Substitutions in a minibinder against a Cryptosporidium OB-fold protein

A tyrosine near the start of a C-terminal helix, offering both an aromatic face and a hydroxyl group, marked the site on the target, an OB-fold nucleic acid binding domain-containing protein from Cryptosporidium.

Target sequence: MEQLSCIREKSNNFLYSHDYKYVKLLILSEVFDKQWINKVIRVAGIVTNLDISECSFVLQYELNKLVVNITRDLECFGHDIDDGKTVEVIGELKETNNGELILEAKIIRVTEGMNIHYHHMSILLRRKLFIKNEI

Starting 85-residue minibinder: QSEVDKKAEQIFKLLEKVGNDAFDALQELFSFYSDEYPYFSEKQIKKPKKYLRKKVKKLVEQGITTLDDILEALINDEDDFDISQ

Co-folded model of the target and the binder:
Amino acid sequence: MEQLSCIREKSNNFLYSHDYKYVKLLILSEVFDKQWINKVIRVAGIVTNLDISECSFVLQYELNKLVVNITRDLECFGHDIDDGKTVEVIGELKETNNGELILEAKIIRVTEGMNIHYHHMSILLRRKLFIKNEI
Amino acid sequence: QSEVDKKAEQIFKLLEKVGNDAFDALQELFSFYSDEYPYFSEKQIKKPKKYLRKKVKKLVEQGITTLDDILEALINDEDDFDISQ
């Protein structure tokens, strides 16, 4: 099954050129801190509870779950995403009126075969090795 | 000693791949975004990579030889990766 339609290469150059200057690569368990509300974050997980009619799914890894809303800016997005797929999501973290956190997706990449455990460990190691260079 | 060195190098290459996969994801994002976040220079990477090689070799000498155990040990190491060195 081809997954290329989930990659929005060059179809939205603004998202690639400016809005991601401050994208923070996070582990899913870290997204539930208020500091990330209204920030653009990047997080990986497994797609569960895909609901095409509601344009949403749950991004899950271990005990952590985050509702992801799919915007109309992500054309053809739902064709390549299915429950059980591993994905990375870049989006803006929002808080609803009820206090629930929702990730409004801007870019989704299906990362078939990615080991999320090693991905998380590499994020932690990179932070330790290179934290000064992110300034 | 030769087998320890070979194992340490194998593990270091796996660590480099794992780091490059996460780094490649950031590089992919930053190359579209990169006018304001330049890539790390070879000079900025040299000391952390050299330090990491030494740590991996020491861990292998101690009998820690799986990628998971090495990664956990490196992440939980109380020694500071101070790049101002």
């Amino acid at each position: 099954m081809e997954q290329l339609s989930c990659i929005r290469e060059k179809s939205n150059n603004f998202l690639y050129s400016h809005d991601y200057k401050y994208v923070k690569l996070l582990i899913l368990s870290e997204v539930f801190d208020k500091q990330w509300i209204n920030k653009v974050i990047r997080v990986a997980g497994i797609v569960t509870n895909l609901d095409i009619s509601e344009c949403s799914f749950v991004l899950q890894y271990e005990l952590n779950k985050l509702v992801v809303n799919i915007t109309r800016d992500l054309e053809c997005f739902g064709h390549d995403i299915d429950d059980g797929k591993t994905v990375e999501v870049i989006g803006e973290l929002k808080e609803t009126n009820n206090g629930e956190l929702i990730l409004e997706a801007k870019i989704i990449r299906v990362t078939e075969g990615m080991n999320i455990h090693y991905h998380h460990m590499s994020i932690l190691l990179r932070r330790k090795l290179f934290i000064k260079n992110e300034i | 000693q030769s087998e320890v060195d070979k194992k340490a190098e194998q593990i270091f290459k796996l660590l480099e791949k794992v780091g490059n996969d996460a780094f490649d994801a950031l590089q992919e994002l930053f190359s579209f975004y990169s006018d304001e976040y330049p890539y790390f220079s070879e000079k900025q990477i040299k000391k952390p990579k050299k330090y990491l090689r030494k740590k991996v070799k020491k861990l292998v000498e101690q009998g820690i030889t799986t990628l998971d155990d090495i990664l956990e040990a490196l992440i939980n190491d109380e020694d500071d990766f101070d790049i101002s060195q």

All structures were predicted, and every binding outcome was computed from them rather than measured. Each step altered the parent sequence, meaning the best binder up to that point. The starting binder could not be placed reliably on the target.

Step 1. A25K, in a binder loop, and I75K, in helix 4, were predicted to impair binding. Both exchanged nonpolar side chains for positive charges, but neither complex was modelled reliably enough to show a cause.

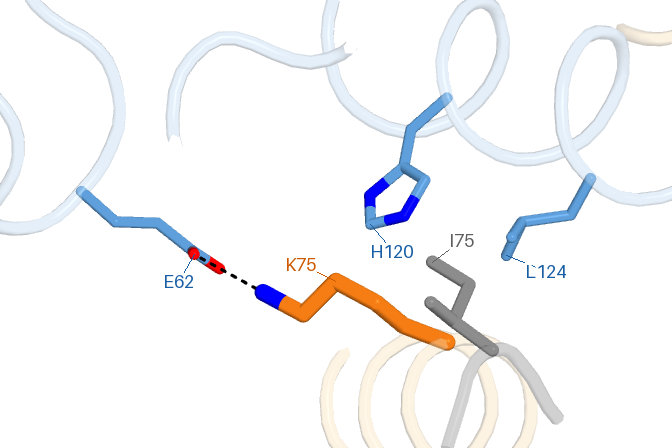
I75K near target E62, H120 and L124, with the old binder laid onto the new pose (old side chain gray, new orange, target residues blue). These views use one predicted model apiece and draw its polar contacts as dashes; some don't hold up in repeat predictions, and the text doesn't count them.

Step 2. The loop substitutions F32M and F40I left predicted binding about the same. Two aromatic rings gave way to aliphatic side chains, and the binder's placement remained uncertain.

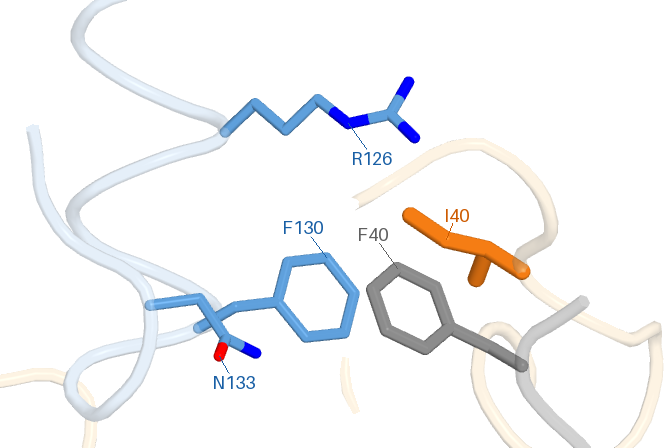
F40I with target R126, F130 and N133.

Step 3. G19S in helix 1 and F32S in a loop made little difference to the modelled interaction. The two small polar side chains produced no well-defined binding mode.

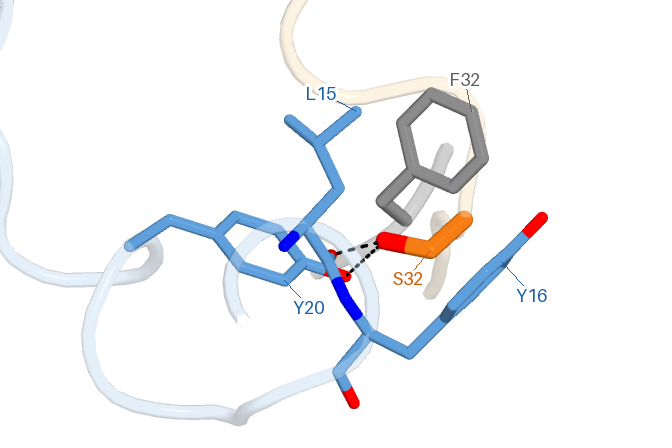
F32S with target L15, Y16 and Y20.

Step 4. With F40Y in a loop and N76D in helix 4, predicted binding was essentially unchanged. Adding a hydroxyl and a negative charge left the docking unresolved.

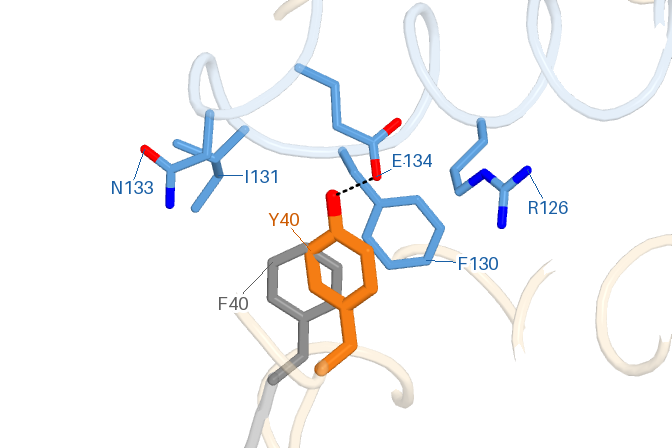
F40Y with target R126, F130 and N133.

Step 5. S41T in a loop and E72Q in helix 4 had no clear effect on computed binding. One added a methyl group and the other removed a charge, without settling the binder's position. The starting design remained the parent sequence.

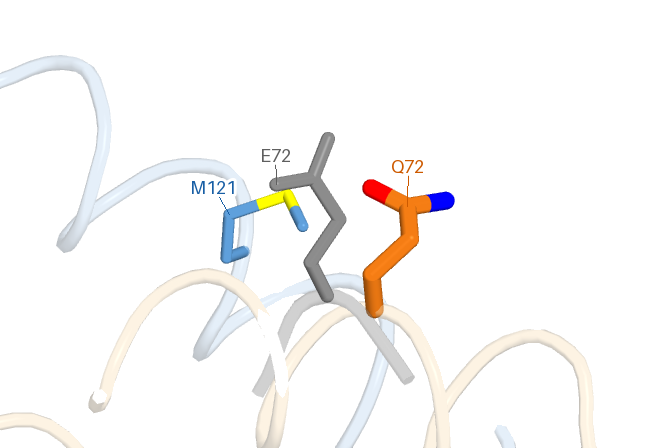
E72Q with target M121.

Step 6. G19L, in helix 1, made the modelled interaction stronger. The binder now adopted a defined position, with L19 against target S122 and L125. Leucine probably supplied a nonpolar contact that neither glycine nor the serine of step 3 could provide, and may also have steadied the helix. It was carried forward.

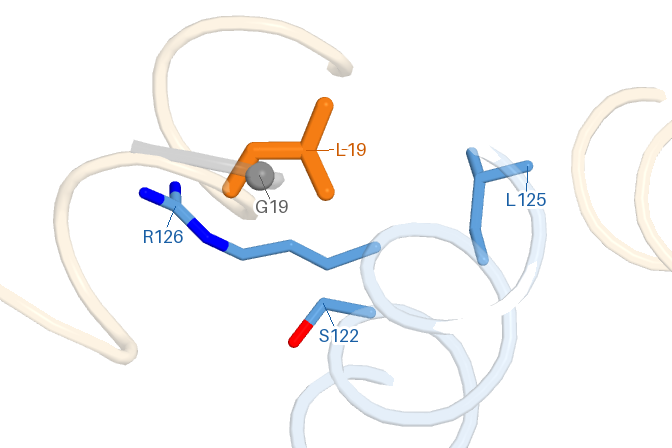
G19L with target S122, L125 and R126.

Step 7. A25V, L67Y and I75V together were predicted to diminish binding. In the parent sequence, the loop backbone at A25 hydrogen-bonded to target R109. In helix 4, L67 lay against target Y118, while I75 covered target M121, L124 and L125. The variant could no longer be placed reliably. Disturbed packing between the helices was a plausible cause, although no substitution was tested alone.

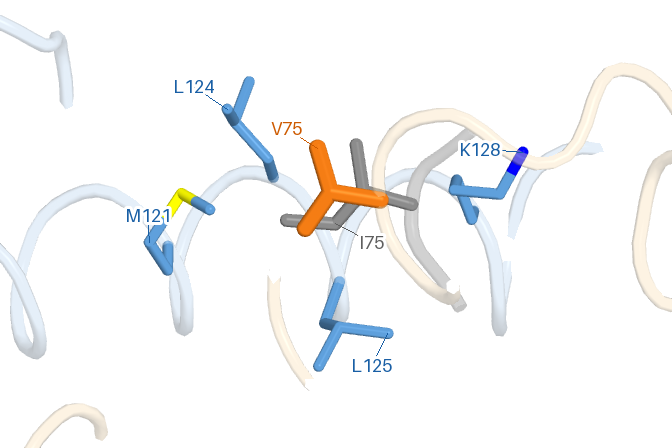
I75V with target M121, L124, L125 and K128.

Step 8. L29E, S31G and L71F were predicted to improve binding. In helix 4, F71 kept the leucine's contacts with target Y118 and M121 and also reached S122 and L125, suggesting that the ring covered this largely nonpolar face better. Position 29 in helix 2 lost its contact with target I107, and loop residue G31 only grazed target K21. The binder also shifted, gaining contacts that included a backbone hydrogen bond from Y33 to target K21, so the benefit could not be assigned to one substitution. All three were retained.

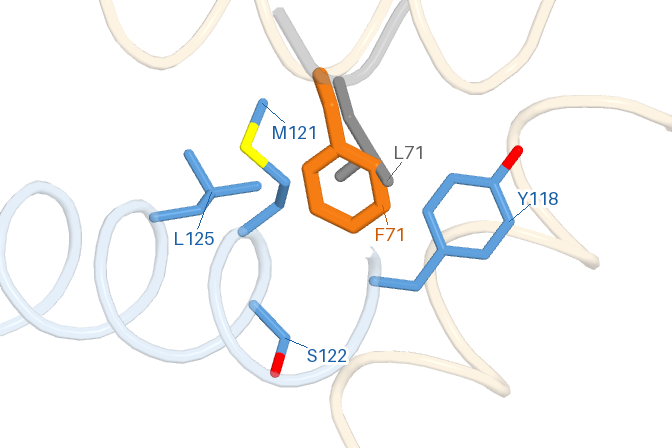
L71F with target Y118, M121, S122 and L125.

Step 9. The loop substitutions E36Y and D82H left the modelled interaction about as strong as before. Position 36 went from brushing target R127 to brushing V23, and position 82 from target N133 to K128 and K132. Such marginal contacts probably contributed little either way.

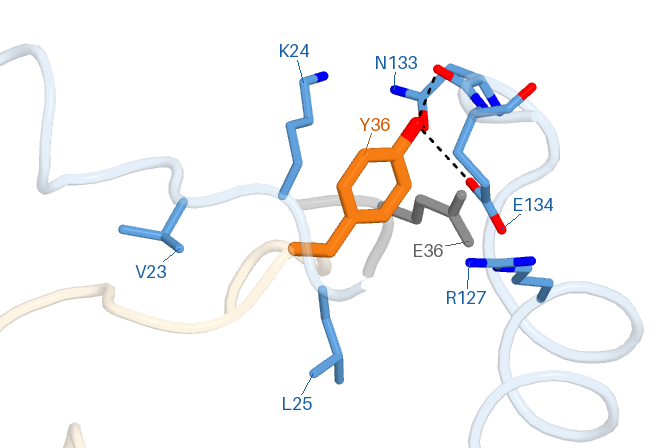
E36Y with target V23, K24 and R127.

Step 10. F23Y, F32I and D35K produced no appreciable change in predicted binding. Either ring at position 23 in helix 1 rested on target R126. In the loop, I32 met target V23 instead of Y20, I90 and I107, and K35 lost the aspartate's contact with target Y22. The contacts did not explain why these losses were tolerated, and the parent sequence was kept.

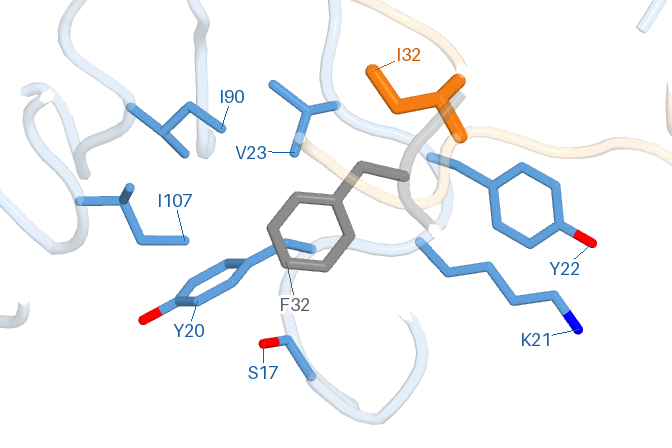
F32I with target Y20, V23, I90 and I107.

Step 11. F30Y in helix 2 and P48I in helix 3 were predicted to boost binding. Position 30 moved from target F77 to I7, while position 48 gave up target F130 for a glancing contact with L129. The benefit may have been indirect, since binder L26 gained packing with target I90 and binder D79 gained a backbone hydrogen bond to target K132. Both substitutions entered the parent sequence.

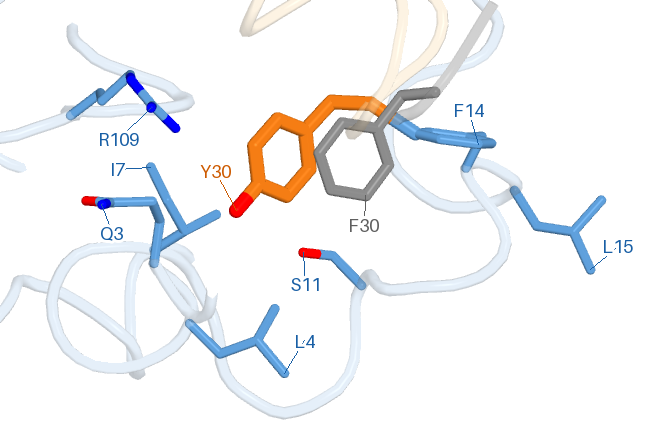
F30Y with target I7, F14 and R109.

Step 12. After A22D and Y33I, computed binding stayed level. In helix 1, D22 hydrogen-bonded to target H119 and S122, replacing the alanine's backbone bond to target R126. Loop residue I33 lost the tyrosine's backbone pairing with target K21 and V23. Gains and losses may have cancelled, and neither substitution was kept.

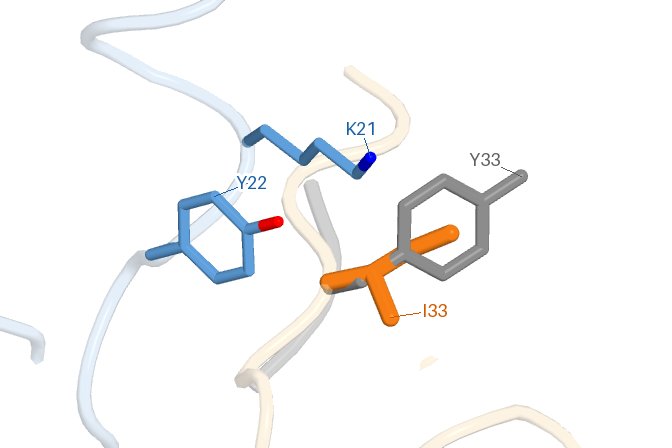
Y33I with target K21 and Y22.

Step 13. With A22V and Y33K, the modelled interaction became stronger. V22 preserved the backbone bond to target R126 and added packing against target L25, S122 and R126. K33 lost the backbone pairing and only skimmed target L15, D19 and Y20, while binder Y30 gained contacts with target I90 and R109. Comparison with step 12 suggested that a compact nonpolar side chain suited position 22, although position 33 also differed. Both substitutions were carried forward.

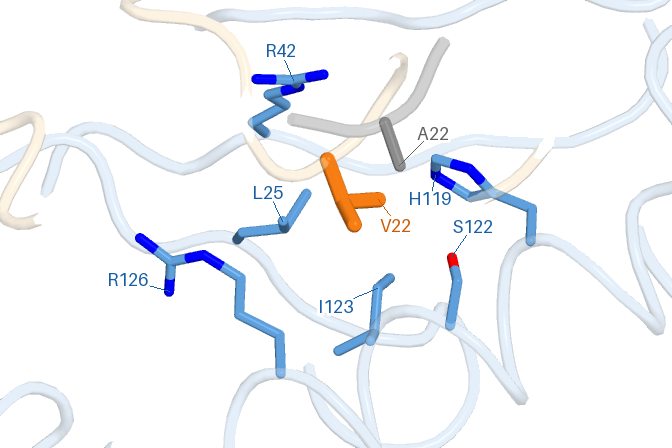
A22V with target L25, S122 and R126.

Step 14. F23Y, L26F and D79E weakened the modelled interaction. In helix 2, the leucine had touched target V23 and R42, whereas F26 met target R42, E88, I90, I107 and R109. Y23 stayed on target R126, and loop residue E79 lost a faint contact with target K128. The binder shifted, breaking backbone bonds from D21 to target R42 and from V22 to target R126, and separating V22 from target L25. These losses may have outweighed the ring's wider reach.

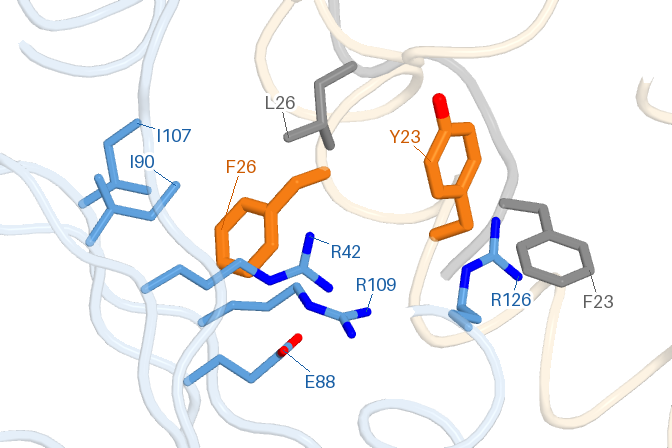
L26F and F23Y with target R42, I90, R109 and R126, the old binder laid onto the new pose.

Step 15. F40Y and L52Q were predicted to impair binding. Y40 lay against target F130 as the phenylalanine had, but Q52 in helix 3 scarcely reached target L125, where the leucine had packed. A polar amide probably suited that hydrophobic patch poorly. Binder D21 and V22 also lost the same contacts as in step 14.

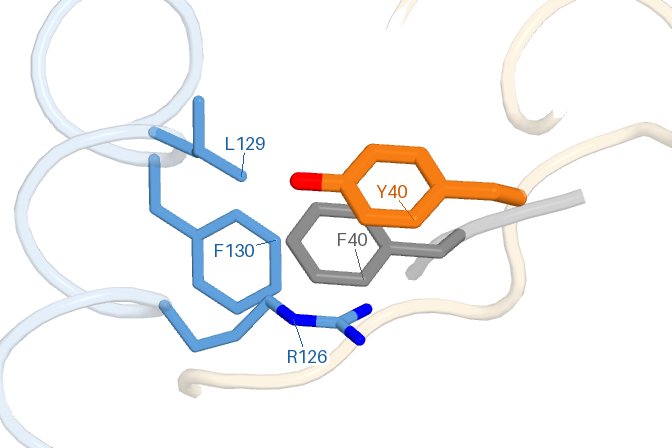
F40Y with target R126, L129 and F130, the old binder laid onto the new pose.

Step 16. L26F and D77S were predicted to improve binding, and both were retained. F26 contacted target R42, I90 and R109, compared with V23 and R42 for the leucine, and loop residue S77 kept a backbone bond to target K128. Binder D24 gained a backbone bond to target R42 and a salt bridge with target R109, although binder V22 and Y30 lost some contacts. Because L26F also appeared in step 14, the outcome evidently depended on the accompanying substitutions.

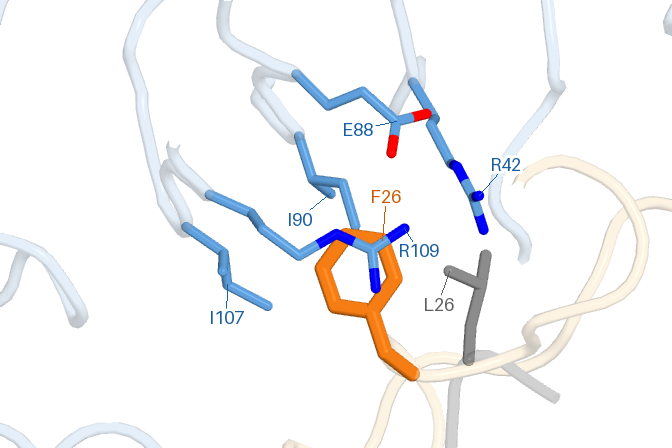
L26F with target R42, I90 and R109, the old binder laid onto the new pose.

The design from step 16 was the best overall, with a confidently modelled interface and far better predicted binding than the start. It carried G19L, A22V, L26F, L29E, F30Y, S31G, Y33K, P48I, L71F and D77S.

Final sequence: QSEVDKKAEQIFKLLEKVLNDVFDAFQEEYGFKSDEYPYFSEKQIKKIKKYLRKKVKKLVEQGITTLDDIFEALINSEDDFDISQ

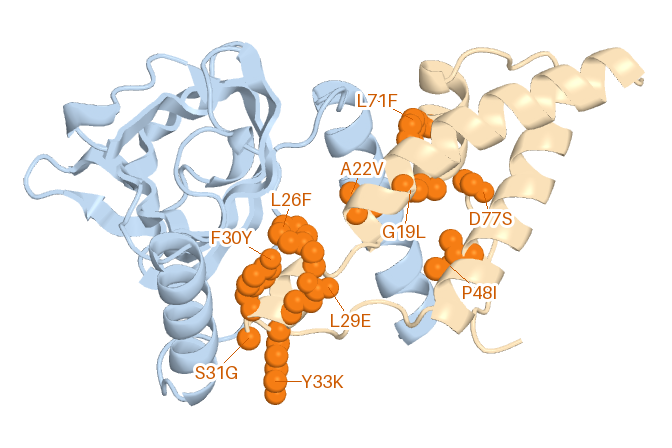
The final complex, with the target pale blue, the binder pale orange and side chains that differ from the start as orange spheres.

The predictions favored nonpolar coverage of the target helix from Y118 to F130. The binder supplied this with aliphatic side chains at 19, 22, 52, 67 and 75 and aromatic rings at 40 and 71, though only G19L was tested alone. On the target's strands, the favored design set aromatic F26, Y30 and F32 against the patch around target I90 and I107, while acidic D21 paired with target R42 and R109, and D24 with target R109. Binder loops added backbone hydrogen bonds to target K21, V23, K128, K132 and N133.

The predictions disfavored combinations that put a polar residue at binder position 52, charged or shortened I75, or loosened binder D21 and V22 from the target together.